# A minibinder for orotate phosphoribosyltransferase

The target was a bacterial orotate phosphoribosyltransferase.

Target: MSAEARAQLAADIDAAARLTGSFRLRSGAQATEYFDKYRFEADPRLLARVAKAMVLLVPDEVEVLAGVELGGVPIATAMSLFNGRPAAFVRKEAKTYGTCLAVEGGDLRGKHVAIIEDVISTGGAVRDAKARLDEVGAITVAVVCAVWRADRPPAIEGLDIPVFAALTLADLKPR

Starting binder: SEEKIEEFKAAKKGAKDEATADFKAEHGLEDDDPDTEETKELRRMLKSKLNDIDEEWGFDYIILKAELEKQEAEEAANQ

A model of the two together, with the target as the first chain:
Amino acid sequence: MSAEARAQLAADIDAAARLTGSFRLRSGAQATEYFDKYRFEADPRLLARVAKAMVLLVPDEVEVLAGVELGGVPIATAMSLFNGRPAAFVRKEAKTYGTCLAVEGGDLRGKHVAIIEDVISTGGAVRDAKARLDEVGAITVAVVCAVWRADRPPAIEGLDIPVFAALTLADLKPR
Amino acid sequence: SEEKIEEFKAAKKGAKDEATADFKAEHGLEDDDPDTEETKELRRMLKSKLNDIDEEWGFDYIILKAELEKQEAEEAANQ
Repeated sequence: MSAEARAQLAADIDAAARLTGSFRLRSGAQATEYFDKYRFEADPRLLARVAKAMVLLVPDEVEVLAGVELGGVPIATAMSLFNGRPAAFVRKEAKTYGTCLAVEGGDLRGKHVAIIEDVISTGGAVRDAKARLDEVGAITVAVVCAVWRADRPPAIEGLDIPVFAALTLADLKPR
Repeated sequence: SEEKIEEFKAAKKGAKDEATADFKAEHGLEDDDPDTEETKELRRMLKSKLNDIDEEWGFDYIILKAELEKQEAEEAANQ
């Protein structure tokens, strides 16, 4: 993706997701702006542009796109439609009985997978998802996200796998 | 300000401590319980709940920092 295309995508995501008003944060602090990530995921044209940008980041050896519940699932599905790689879906909680349905979408044993997320700030959900993929014998080789929303370079603490982001926090800040 | 950031961090710690206590009470989980398949899964579930809190509060943290930067810029412009 060119620098110009990246800047335009960032601007359009910001315009869709940014809310202005009076917002109370979880801590009780007040803010005049808020970021609602589902606003860009729910827009079919913006979702398609995000998915298309993310497909370009997927390493060649990746066989399956593993979307993390919830926001990673629509993105992984859209990416799958663009590049023909099958999608899989990683639940937050496995069932306590049966075959353990934390990972849906087929047999991933021995498959090279990329974990697909919408927005990452800490990466805890990615660590959890990788653990679930390990349990089914999948080989996670990359993490691909739409927005890396942290003040540090893209990396997941405790994981030695690359993280590729279509946009970073810096891309979303006015310049 | 640094004061607002420290207040945020303290509130987050409180939320995580409360979630931990609630989870332990709900499931009867103690730190010194032996490793069984059941207690290993409960510990994974607790860790996942705490990771969710970290992620959610991480979103709020970025919003808080942007608000504080906006306030600092407004103060500088008014001097």

All structures and outcomes here came from computational prediction and may not reflect real binding.

## The target's T32 strand and D128 helix

The first substitution was E67->D, on the binder's second helix, where the glutamate had rested against the target's A31 and hydrogen-bonded to T32's backbone and side chain. Binding was evaluated and predicted to suffer. Aspartate lost the backbone bond, probably through its shorter reach, and the binder's K70 also let go of T32.

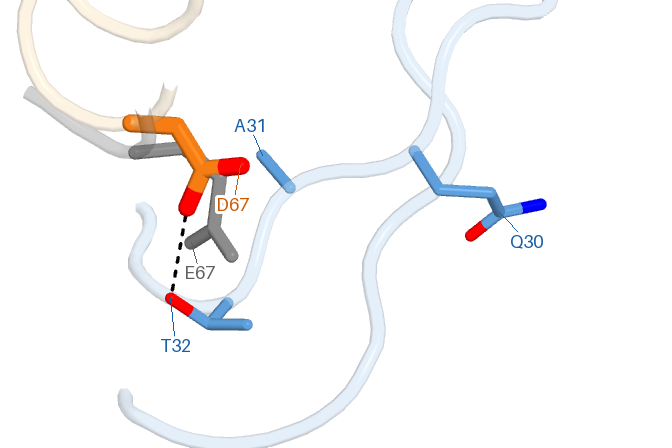
E67->D near the target's A31 and T32, with the old side chain gray, the new one orange and target residues blue. Each close-up shows one of several predicted models, with close polar atoms joined by dashes; a bond that most other predictions lack is treated as absent in the text.

E41->L, N51->T and I62->K came together. On the target, E41 had paired with R132, N51 had touched G124 and hydrogen-bonded to D128, and I62 had leaned on R149 and L169. Predicted affinity stood far below that of the starting design. The salt bridge and hydrogen bond vanished, and lysine only grazed the like-charged R149. Any of these changes could have contributed.

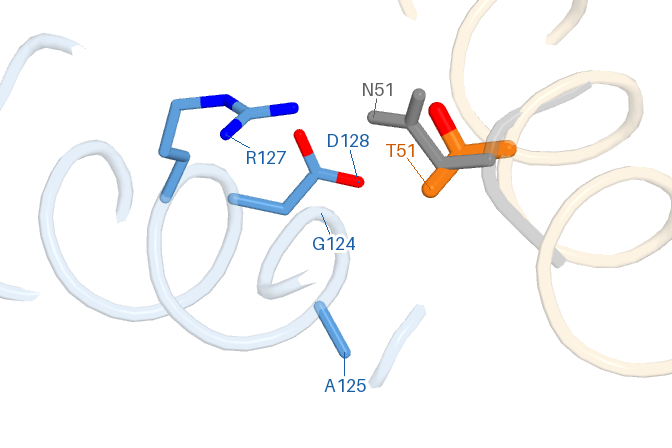
N51->T beside the target's G124 and D128.

R44->I, E56->D and E67->Q changed an arginine near the target's positive R132, a glutamate lying against its R26, and the glutamate bonded to its T32. With these substitutions, modelled affinity fell. Although the repulsion disappeared and D56 formed a salt bridge with R26, Q67 left the target's A31 and the binder's K70 again released T32. Those losses may have outweighed the gains.

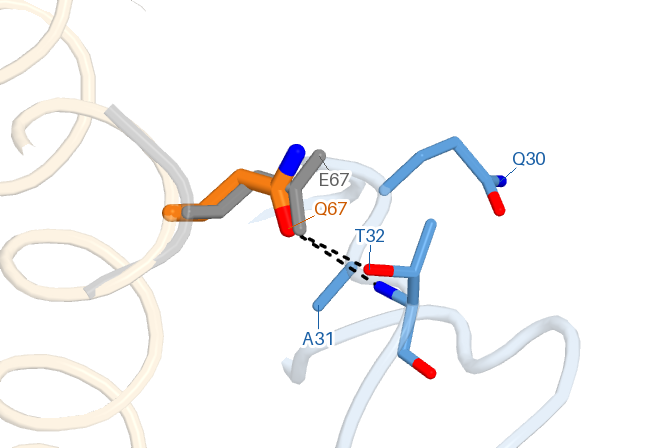
E67->Q near the target's A31 and T32.

## Around the target's R26 and R132

E56->Y and K70->H replaced residues that had hydrogen-bonded to the target's R26 and T32, respectively. Next to the running best, still the starting design, this variant was predicted to bind far worse. It could not be placed reliably on the target, so contacts offered no explanation.

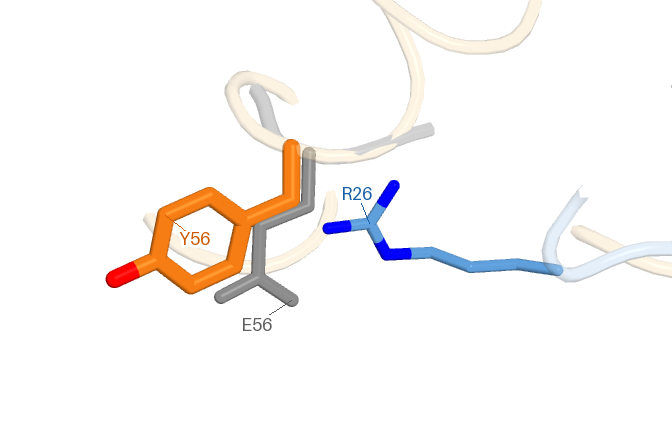
E56->Y by the target's R26, with the variant overlaid on the earlier design's pose.

S48->E, E56->Q and F59->E followed. On the target, S48 had hydrogen-bonded to D128, E56 had met R26, and F59 had covered V119 and S121 while its backbone bonded to R149. The combination helped predicted binding and became the running best. E48 reached R132 for a salt bridge, despite lying near the negative D128, while Q56 kept the R26 contacts and E59 made little contact. The binder's K49 also paired with the target's E93. The new charge pairs plausibly helped, though no substitution was isolated.

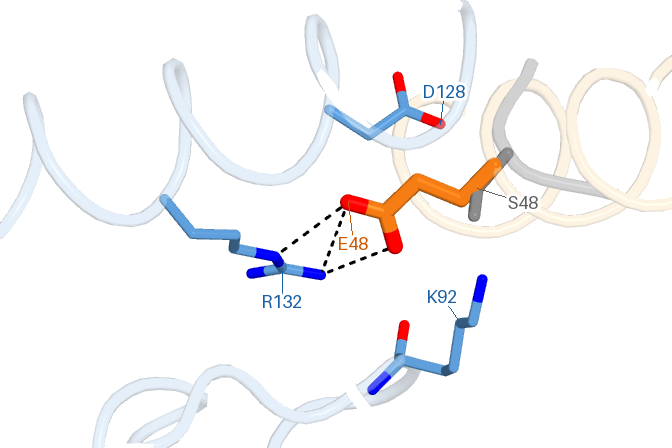
S48->E with the target's K92, D128 and R132.

M45->E and Q56->I altered a methionine that had brushed the target's R132 and the glutamine whose backbone bonded to its R26. Computed affinity stood far below that of the running best. E45 found no lasting partner and I56 lost the backbone bond. Despite new polar contacts nearby, the binder's F8 and A11 left the target's S27, and its E41 parted from R132, suggesting that the whole binder had shifted.

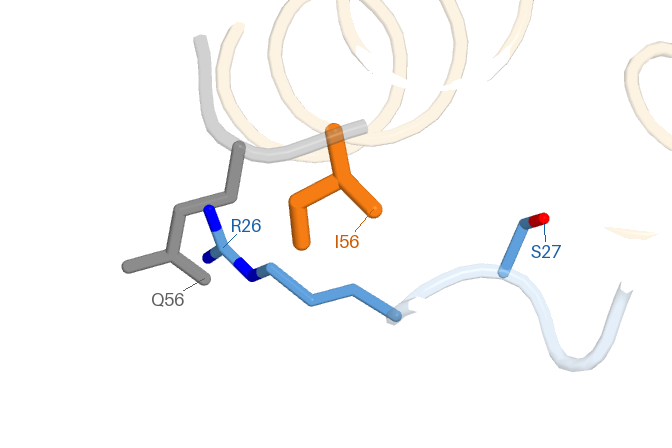
Q56->I beside the target's R26 and S27.

Next came R44->Q and K70->R. R44 had paired with the target's E135 but pressed against its like-charged R132, and K70 had hydrogen-bonded to its T32. Predicted affinity rose, and both substitutions were carried forward. Q44 touched the target only lightly, R70 added a salt bridge with the target's E33, and the binder's H27 and M45 settled against the target's Y97. Relieved repulsion or the added contacts could have explained the gain.

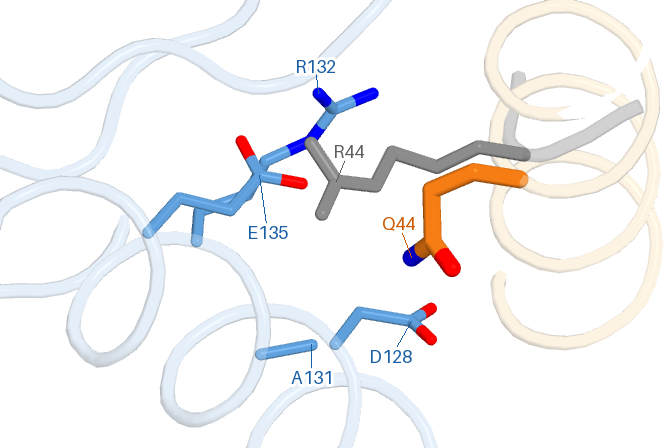
R44->Q near the target's D128, R132 and E135.

Q56->E restored the original residue where glutamine had lain against the target's R26. This variant was expected to bind about as well as the running best, so Q56 stayed. Glutamate kept the same contacts and added a salt bridge with R26. That charge pair evidently mattered little, hinting that the earlier three-way gain had come from position 48 or 59.

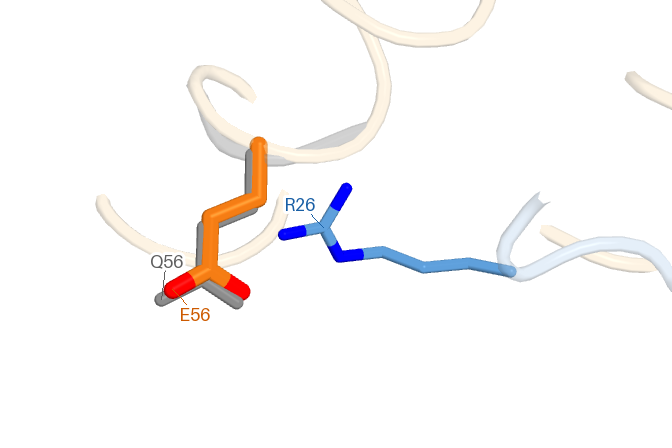
Q56->E beside the target's R26.

K47->R, E48->P and N51->Q all faced the target's D128. K47 had skimmed it, E48 had touched it while bonding to the target's L101 backbone and R132, and N51 had hydrogen-bonded to it. The set hurt modelled binding. R47 gained a salt bridge with D128, but P48 held nothing steadily and Q51 lost the hydrogen bond. Proline, which lacks a backbone NH, may also have distorted the helix.

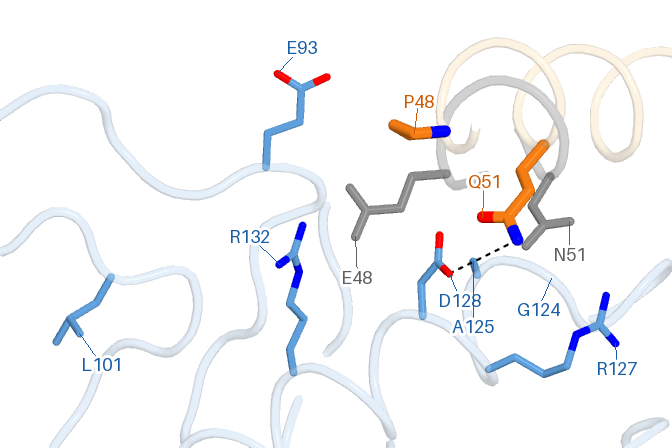
E48->P and N51->Q near the target's L101, G124, D128 and R132.

D60->W and L64->Y introduced aromatic rings. D60 had touched the target's L25 and held R26 by a salt bridge and a bond to its backbone, while L64 had only grazed L25 and A29. Predicted affinity stood far below that of the running best. No trustworthy binding arrangement emerged, leaving lost charge pairing and crowding as guesses.

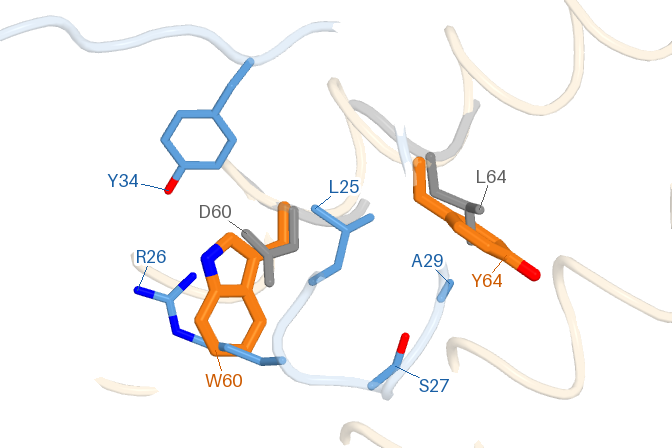
D60->W and L64->Y near the target's L25, R26 and A29, overlaid on the earlier design's pose.

## The target's loops at G123 and R149

E55->D shortened a side chain that had hydrogen-bonded along the target's S121, T122 and G123. Computed affinity rose, making this the running best. Aspartate bonded to the backbone of G123, G124 and A125, where the loop entered a helix. Backbone NH groups at a helix start suit a carboxylate, and the shorter side chain probably fitted them better. The binder's N51 and D54 also gained hydrogen bonds to the target's R127 and T122, respectively.

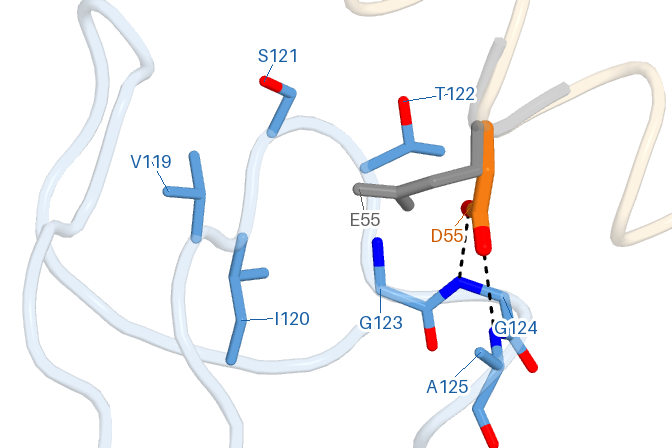
E55->D along the target's S121 to A125.

I62->V trimmed the side chain resting on the target's R149 and L169. Next to the running best, the variant was predicted to bind about equally well, and I62 was retained. Valine kept both contacts, so the extra carbon seemed dispensable.

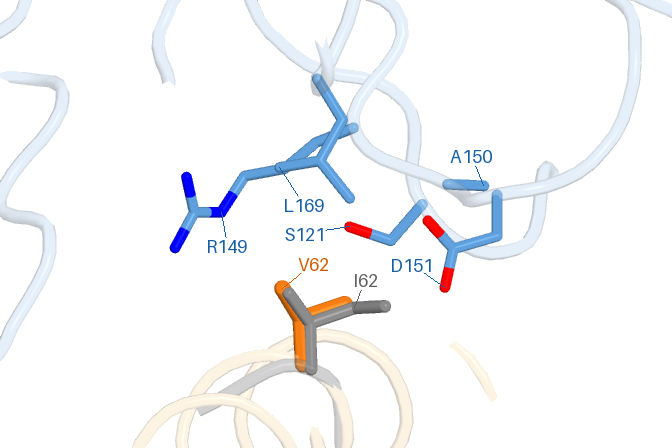
I62->V with the target's R149 and L169.

K47->R and D55->H changed the lysine at the edge of the target's D128 and the aspartate bonded to its G123 to A125 backbone. The pair hurt predicted binding severely. R47 had no stable partner this time, and H55 traded the backbone bonds for a bond to the target's S121. A bulky, largely neutral ring was probably a poor replacement for the carboxylate.

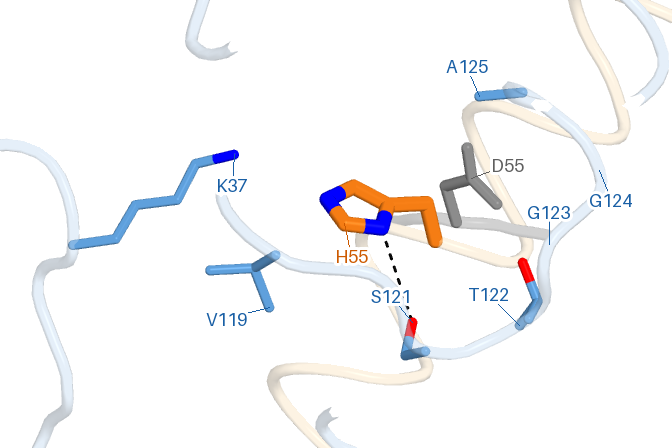
D55->H along the target's S121 to A125.

D55->N and E67->D altered the same aspartate and the glutamate bonded to the target's T32. Modelled affinity stood far below that of the running best. D67 kept its hydrogen bonds here, whereas N55 still touched the target's G124 but lost the backbone bonds. Since asparagine resembles aspartate in size, this suggested that charge mattered, although E67->D had also been unfavorable alone.

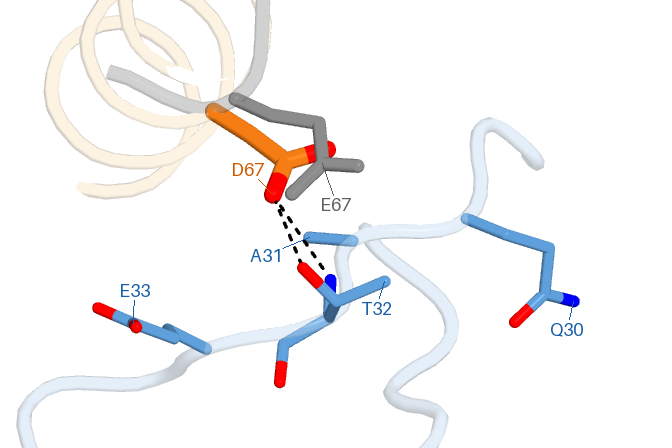
E67->D near the target's A31 and T32.

With D54->I and I62->S, the changes fell on an aspartate whose backbone bonded to the target's T122 and the isoleucine against its R149 and L169. Predicted affinity fell. I54 lay against T122 without that bond, while S62 bonded to R149's backbone but gave up the nonpolar contacts. Serine may have been too small and polar, though position 54 could have shared the blame.

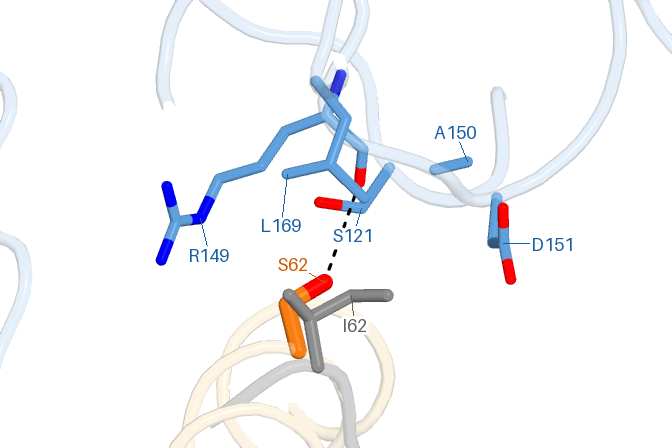
I62->S with the target's R149 and L169.

## The target's T32 and R127

R70->L replaced an arginine that by then only brushed the target's T32. The variant was expected to bind about as well as the running best, and R70 stayed. Leucine made only glancing contact with the target's T32 and E33, suggesting that this position contributed little in this design.

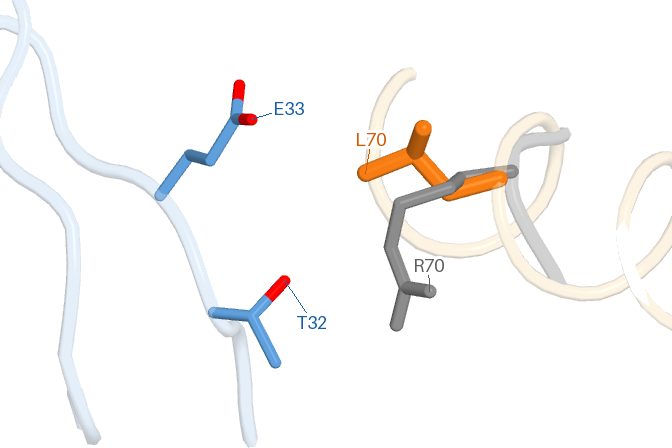
R70->L beside the target's T32 and E33.

N51->L and I62->V changed the asparagine hydrogen-bonded to the target's R127 and D128, and the isoleucine against its R149 and L169. Together they hurt predicted binding. V62 kept its contacts, while L51 touched the target's G124 and R127 but lost the hydrogen bonds. Because I62->V alone had been neutral, leucine's inability to bond with these charged neighbors was the likely cause.

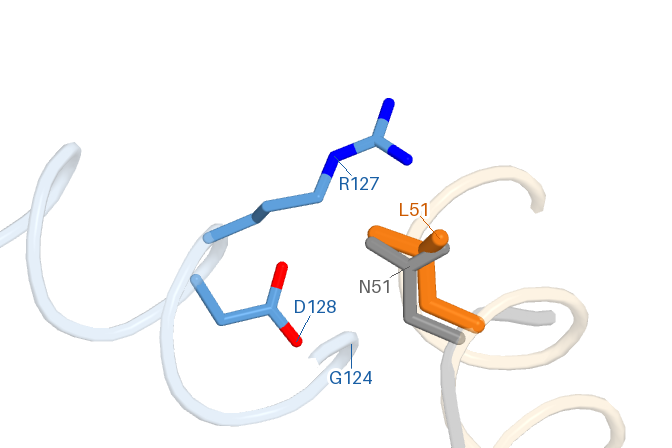
N51->L with the target's G124, R127 and D128.

## The whole interface

The best design carried R44->Q, S48->E, E55->D, E56->Q, F59->E and K70->R. It was predicted to bind far better than the start, with a confidently modelled interface.

Final binder: SEEKIEEFKAAKKGAKDEATADFKAEHGLEDDDPDTEETKELRQMLKEKLNDIDDQWGEDYIILKAELERQEAEEAANQ

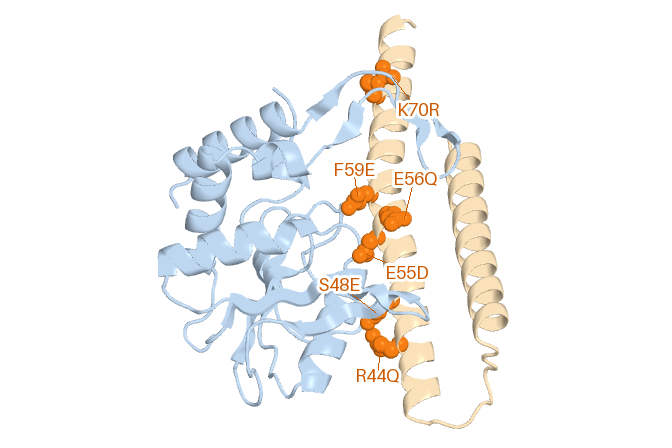
The final complex, with the target pale blue, the binder pale orange and side chains differing from the start as orange spheres.

The predictions favored a binder whose second helix offered well-placed polar groups. The clearest preferences were aspartate at 55, for the backbone of the target's G123 to A125; asparagine at 51, for its R127 and D128; and glutamate at 67, long enough to reach its T32. Position 62 suited a branched nonpolar residue, isoleucine or valine, against the target's R149 and L169. Position 56 accepted glutamine or glutamate beside the target's R26, and 70 tolerated arginine or leucine.

Support was less direct for the binder's acidic E41 and E48 at the target's R132, a neutral residue at 44, and D60 at the target's R26, since these were changed only in combinations. The binder's F8, A11, W57 and I63, its D52 paired with the target's K92, and its K65 paired with the target's D151 made contacts but went untested.

The predictions argued against losing the carboxylate at 55, shortening 67, or removing hydrogen bonding at 51. More tentatively, they disfavored aromatic rings at 56, 60 and 64, proline at 48, and lysine or serine at 62. An extra salt bridge did not by itself ensure better predicted binding.